The target is the LOB domain of LOB domain-containing protein 4 from Arabidopsis thaliana.

Target sequence: SPCAACKLLRRRCAQDCVFSPYFPADEPQKFANVHRVFGASNVNKMLQELPIHQRGDAVSSMVYEANARVRDPVYGCVGAISSLQQQIDVLQAQLALAQAEV

Starting minibinder: PPEPPLTLLIKLEEKVEEFNKVYNSDDDFSEDKVKALEKIFKEIKKLNKEFKKQAKNPDNKELPKILAGGDEDHYKLLMEIVNQ

All structures and binding effects here are computational predictions, with no experimental measurements behind them.

Problem: What does N48S do in the binder's second helix?

Solution: The modelled interface probably deteriorates. Binder Asn48 hydrogen-bonds to target Gln85 and rests against Ile88, while serine hardly reaches either, suggesting that it is too short for the gap. The starting design remains the template, the best design so far on which each variant is built.

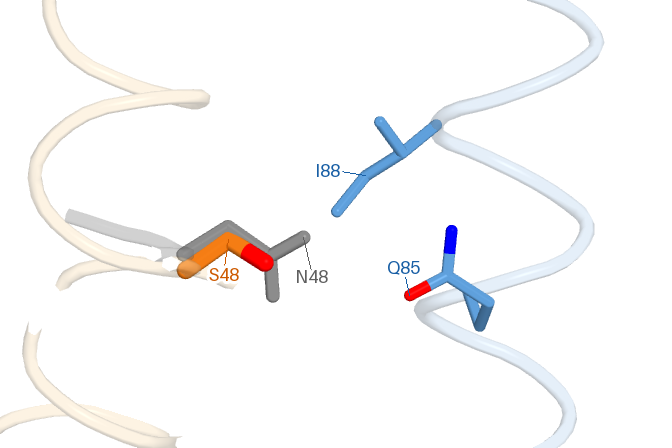
N48S beside target Gln85 and Ile88, with the old side chain in gray, the new one in orange and target residues in blue. Dashes in these pictures mark polar contacts in a single prediction; the description keeps to bonds found in a majority of the models.

Problem: Does P4T, in the binder's opening loop, make a difference?

Solution: The modelled interface is essentially unchanged, and the swap is not kept. Proline and threonine both only graze target Asp57, so trading a rigid ring for a small polar group seems to put little at stake.

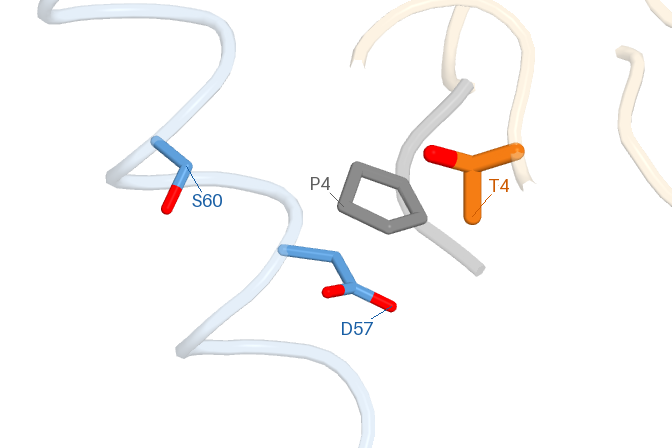
P4T near target Asp57 and Ser60.

Problem: How does L67W+L78I, spanning the binder's third and fourth helices, fare?

Solution: The modelled interface holds steady, and the template stays. Binder Trp67 meets target Cys77 and Ile81 just as leucine does, and binder Ile78 retains target Val78. Both sites appear to accept another hydrophobic shape without profiting from it.

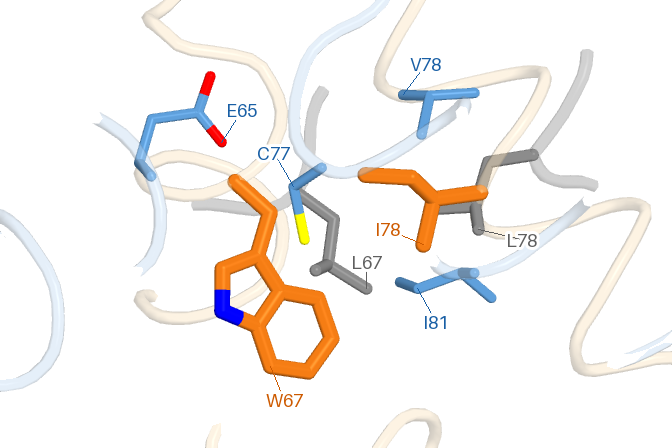
L67W+L78I with target Glu65, Cys77, Val78 and Ile81.

Problem: What comes of N20E+V22I+F41M+E62I, spread over the binder's first three helices?

Solution: The modelled interface improves, and this variant becomes the template. Binder Glu20 hydrogen-bonds to target Gln87 and lies against Leu91, where the shorter asparagine makes little contact. Binder Ile62 reaches target Met46 and Leu50, a greasy patch that glutamate leaves unused.

Meanwhile, binder Met41 keeps target Leu91, Gln92 and Leu95 but gives up Ile88, and position 22 has no lasting contact either way. With the swaps arriving together, none can take sole credit.

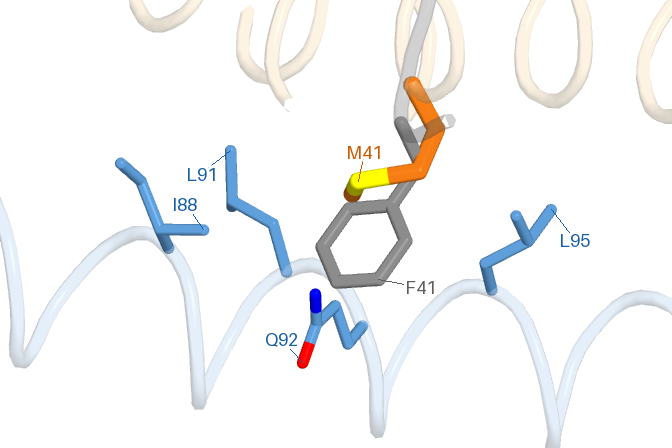
F41M among target Ile88, Leu91, Gln92 and Leu95.

Problem: What happens when L37N+I66T makes the binder's second and third helices more polar?

Solution: The modelled interface deteriorates, so both swaps are dropped. Binder Ile66 nestles among target Phe38, Met46, Ala58, Ser61 and Met62, whereas threonine keeps only Ala58. Its hydroxyl plausibly suits this largely nonpolar pocket poorly. Binder position 37 only skims target Leu95 in either form, though asparagine could unsettle the binder's own helix.

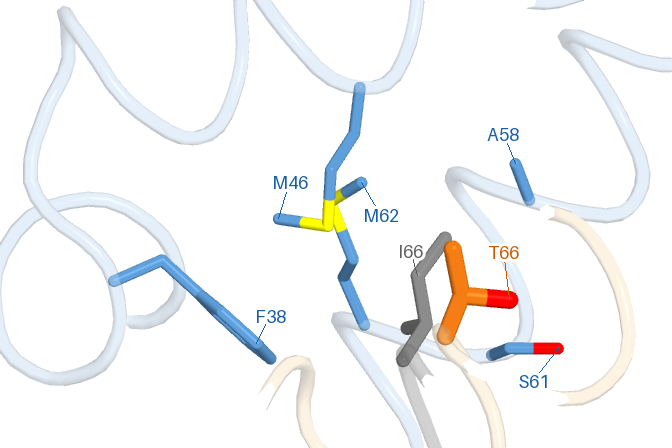
I66T with target Phe38, Met46, Ala58, Ser61 and Met62.

Problem: How does the template respond to P4E+E38N, in its opening loop and second helix?

Solution: This pair makes the modelled interface deteriorate and is discarded. Binder Asn38 preserves glutamate's hydrogen bond to target Gln99 and its contact with Leu95. Binder Glu4, however, puts a negative charge beside target Asp57, where the template's proline now rests. Repulsion is a reasonable suspect, although the swap is not tested alone.

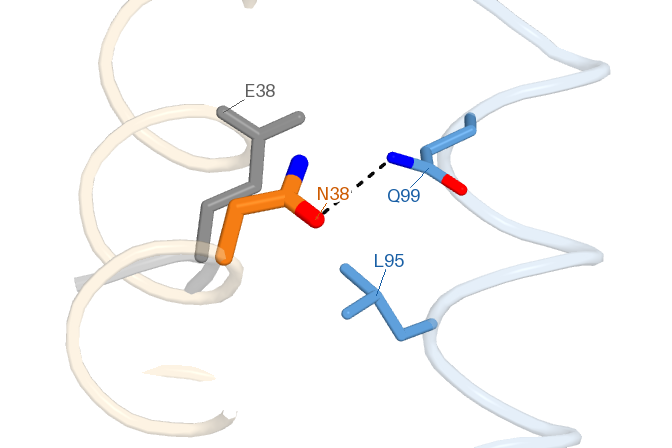
E38N beside target Leu95 and Gln99.

Problem: What about P4S+V16I+E20K+G69E, in the binder's loops and first helix?

Solution: The modelled interface deteriorates, leaving the template as it is. Binder Ser4 still meets target Asp57, Lys20 still bonds to target Gln87, and Ile16 trades target Gln87 for Ile88. Binder Glu69 touches target Phe38 and Arg69 but lacks glycine's backbone hydrogen bond to Arg69. Losing a flexible loop glycine or reversing the charge at position 20 might be the cost.

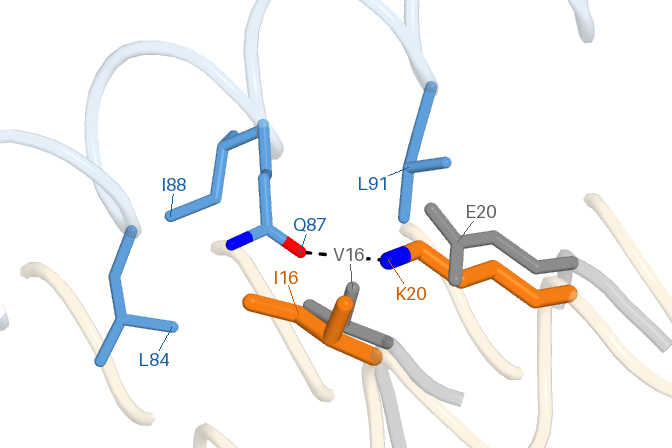
V16I+E20K facing target Leu84, Gln87, Ile88 and Leu91.

Problem: What do the larger aromatics of F29W+L67Y bring?

Solution: With them the modelled interface deteriorates, and neither is retained. In the loop after the binder's first helix, Trp29 covers the same target Ala98 and Glu101 as phenylalanine. Binder Tyr67 keeps target Cys77 but loses Ser61, and neighbouring Ile66 slips off target Phe38. Tyrosine may nudge the third helix, though bulk alone is a weak explanation because tryptophan is tolerated there in an earlier variant.

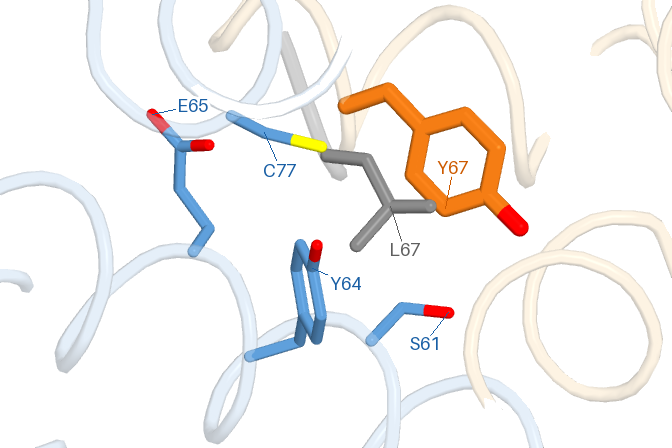
L67Y near target Ser61, Tyr64, Glu65 and Cys77.

Problem: And if that binder loop takes a smaller residue, with F29L?

Solution: There is no real change in the modelled interface, so phenylalanine stays. Leucine maintains contact with target Ala98 and Glu101 and adds Val102. An aromatic ring seems optional here.

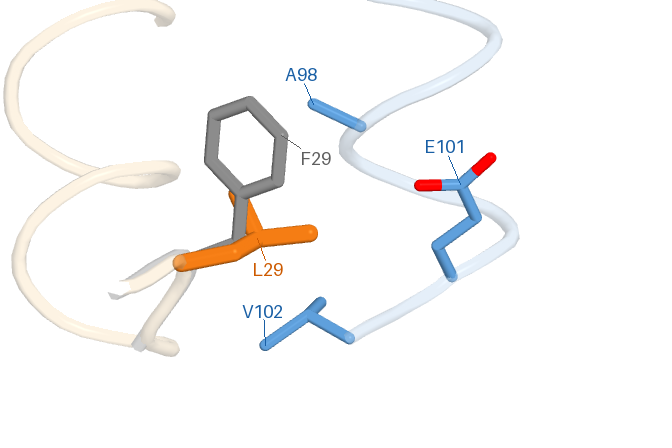
F29L with target Ala98, Glu101 and Val102.

Problem: Does E13Q+H74N, in the binder's first and fourth helices, shift anything?

Solution: The modelled interface stays level, and the template stands. Like glutamate, binder Gln13 hydrogen-bonds to target Tyr64 and touches Leu84, so the charge looks dispensable. Binder Asn74 keeps histidine's bond to the backbone of target Val74 and adds one to that of Tyr75, without evident benefit.

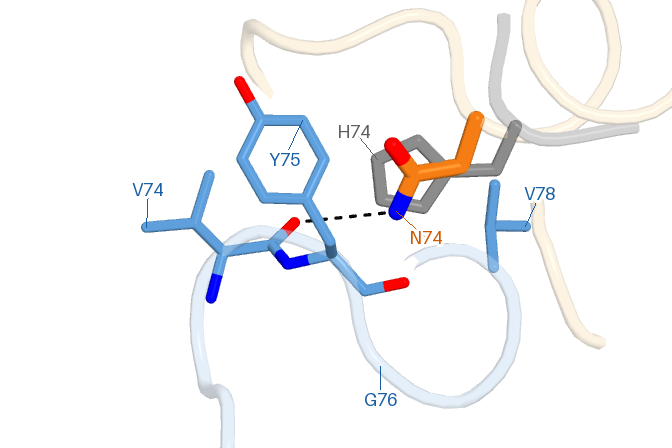
H74N alongside target Val74, Tyr75, Gly76 and Val78.

Problem: What is the effect of F19W+K45L, in the binder's first two helices?

Solution: The modelled interface is much the same, and the pair is set aside. Binder Trp19 leans on target Leu91 and Leu95 as phenylalanine does, so its larger ring finds no new partner. Binder Leu45 only brushes target Ile88 and Gln92, where the longer lysine lies against Gln92.

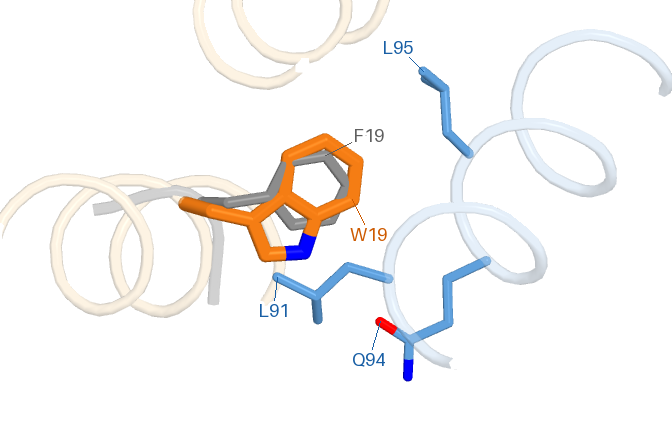
F19W with target Leu91, Gln94 and Leu95.

Problem: Where does E13Q+E20K+E31D+I44V, in the same helices, lead?

Solution: The modelled interface deteriorates, and the variant is dropped. Binder Lys20 bonds to target Gln87 but loses Leu91, while the shorter Asp31 nearly lets go of target Val102. Binder Gln13 keeps its partners, and Val44 still meets target Ile88. E20K now appears in two losing variants, which casts suspicion on it without isolating it.

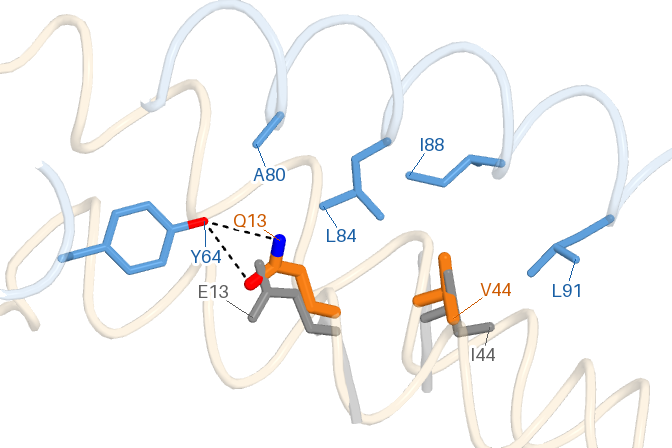
E13Q+I44V with target Tyr64, Ala80, Leu84, Ile88 and Leu91.

Problem: How does L9W+K45V, also in the binder's first two helices, turn out?

Solution: The modelled interface neither improves nor deteriorates appreciably, so the template remains. Binder Trp9 keeps leucine's contacts with target Tyr64 and Ile81, adds Ala80 and Leu84, and hydrogen-bonds to Tyr64. But binder Val45 scarcely reaches target Gln92, and binder Ile66 loses target Phe38. The gains and losses may cancel.

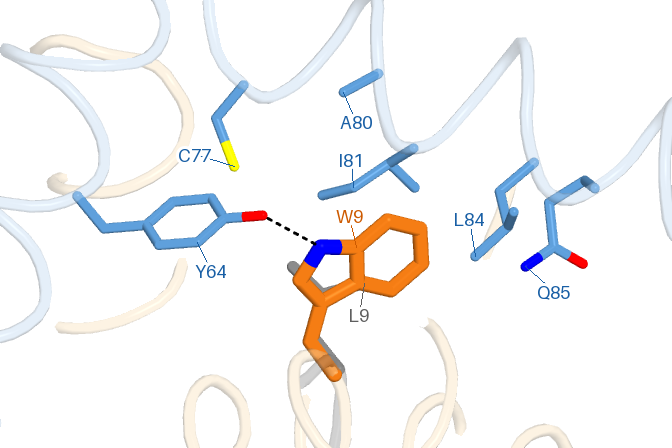
L9W among target Tyr64, Ala80, Ile81 and Leu84.

Problem: What if I66V trims a carbon from the binder's third helix?

Solution: Little changes in the modelled interface, and isoleucine stays. Valine holds target Ala58 and Met62 while releasing Phe38, Met46 and Ser61. Set beside the similarly sized threonine, this hints that nonpolar character matters more than filling the pocket, though L37N clouds that comparison.

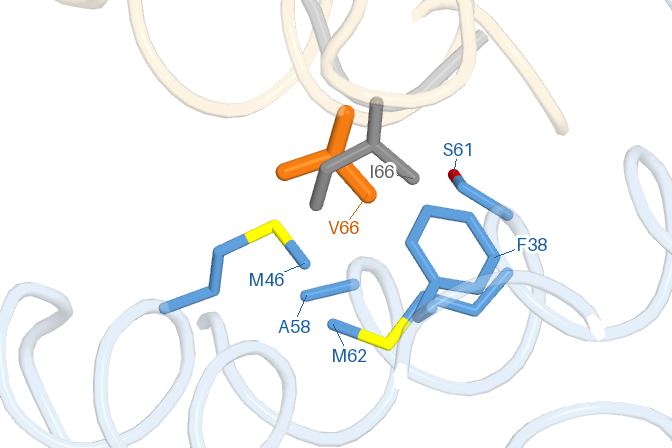
I66V with target Phe38, Met46, Ala58, Ser61 and Met62.

Problem: Does Y23H, late in the binder's first helix, matter?

Solution: The modelled interface comes out about even, and the swap is not adopted. Either ring rests on target Gln94, so tyrosine's extra size and hydroxyl appear unnecessary.

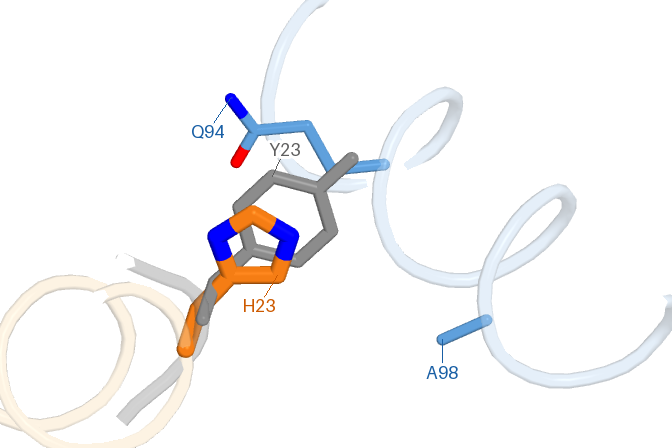
Y23H near target Gln94 and Ala98.

Problem: What follows from I81H in the binder's fourth helix?

Solution: The modelled interface deteriorates, so the template keeps isoleucine. Binder Ile81 sits against target Ser82 and Gln85, while histidine retains only Ser82, and binder Asn48 also loses target Ile88. A branched hydrocarbon may fit this stretch of helix better than a flat, polar ring, even though its partners are polar.

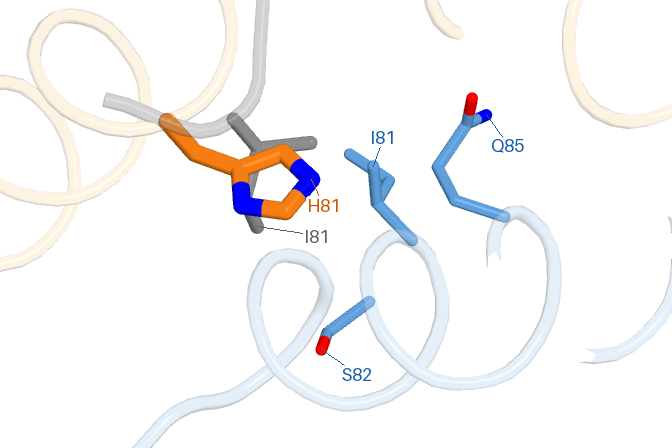
I81H beside target Ile81, Ser82 and Gln85, with the old binder laid onto the new pose.

Problem: What happens when E20N+M41F restores two of the binder's starting residues?

Solution: The modelled interface is about unchanged, and the template keeps Glu20 and Met41. Binder Asn20 forfeits the bond to target Gln87, while Phe41 regains target Ile88. Unless these effects offset each other, the earlier gain likely comes from V22I or E62I, and only Ile62 contacts the target.

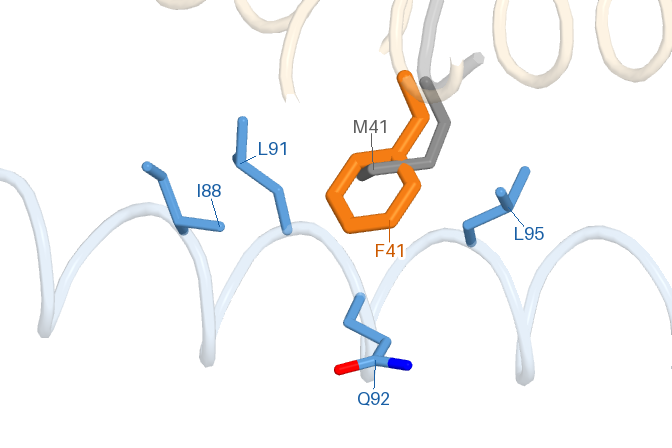
M41F among target Ile88, Leu91, Gln92 and Leu95.

Problem: How does L63I, moving a side-chain branch in the binder's third helix, play out?

Solution: The modelled interface improves, giving a new template. Isoleucine keeps leucine's contacts with target Asp57 and Ala58 and also reaches Ser61. Branching closer to the backbone may suit this surface of small residues. The gain comes despite binder His74 losing its bond to the backbone of target Val74.

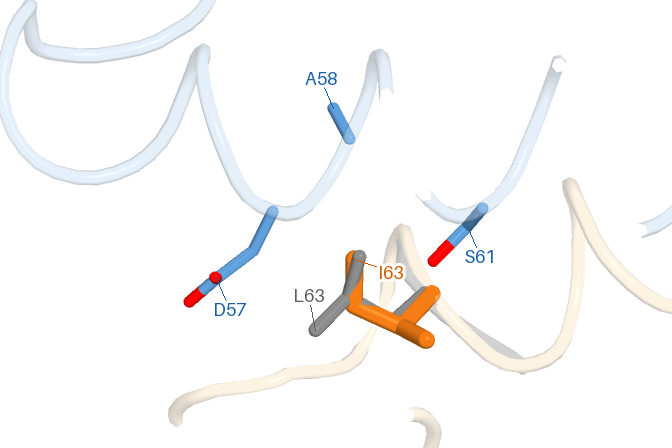
L63I with target Asp57, Ala58 and Ser61.

Problem: What does D59E+P64V do in the binder's third helix and the loop before it?

Solution: The modelled interface improves, and both swaps join the template. Binder Glu59 makes a backbone hydrogen bond with target Gln54, which aspartate only grazes. Position 64 has no stable target contact before or after, but removing proline restores a backbone amide hydrogen and could settle the helix. Either swap may be responsible.

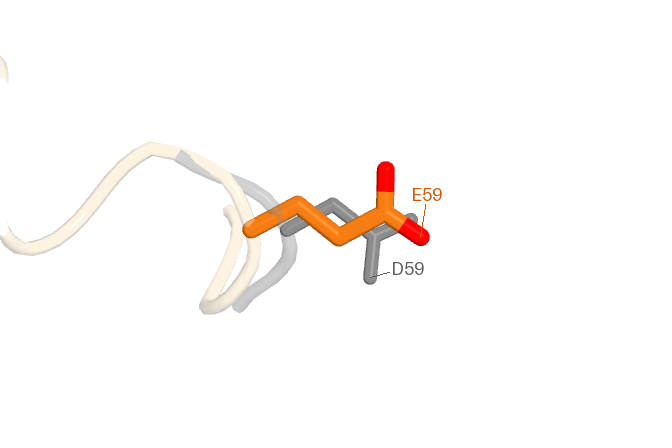
D59E, with no target residue close enough to be drawn.

This variant is the best overall, and its modelled interface is confidently predicted and greatly improved over the start. It carries N20E+V22I+F41M+D59E+E62I+L63I+P64V.

Final sequence: PPEPPLTLLIKLEEKVEEFEKIYNSDDDFSEDKVKALEKIMKEIKKLNKEFKKQAKNPENKIIVKILAGGDEDHYKLLMEIVNQ

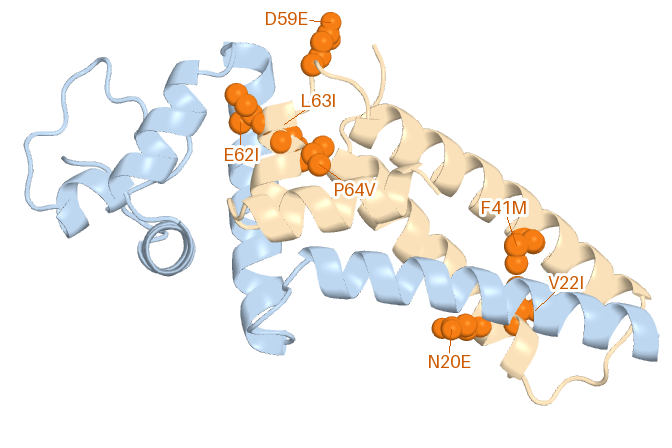
The final complex, with the target in pale blue, the binder in pale orange and side chains that differ from the start as orange spheres.

The predictions favor a binder that covers the target's long hydrophobic stripe of Ile81, Leu84, Ile88, Leu91, Leu95 and Ala98. Nonpolar side chains at binder positions 9, 12, 16, 19, 29, 34, 41, 44 and 51 do this job, and variants adding tryptophan bring no gain. Along the edges, the models pair polar residues of sufficient reach: binder Glu13 with target Tyr64, Glu38 with target Gln99, and Asn48 and Lys52 with target Gln85.

On the target patch around Met46, Leu50, Ala58 and Met62, the predictions favor branched hydrophobic residues: isoleucine at binder positions 62 and 63, and isoleucine or valine at 66, perhaps helped by Glu59 and the removal of Pro64. Single swaps most clearly support isoleucine at binder positions 63 and 81.

They disfavor histidine at binder position 81 and probably serine at 48. On the weaker evidence of combined swaps, they also argue against a negative charge beside target Asp57, lysine at binder position 20, polar residues at 37 and 66, tyrosine at 67, and glutamate in place of Gly69.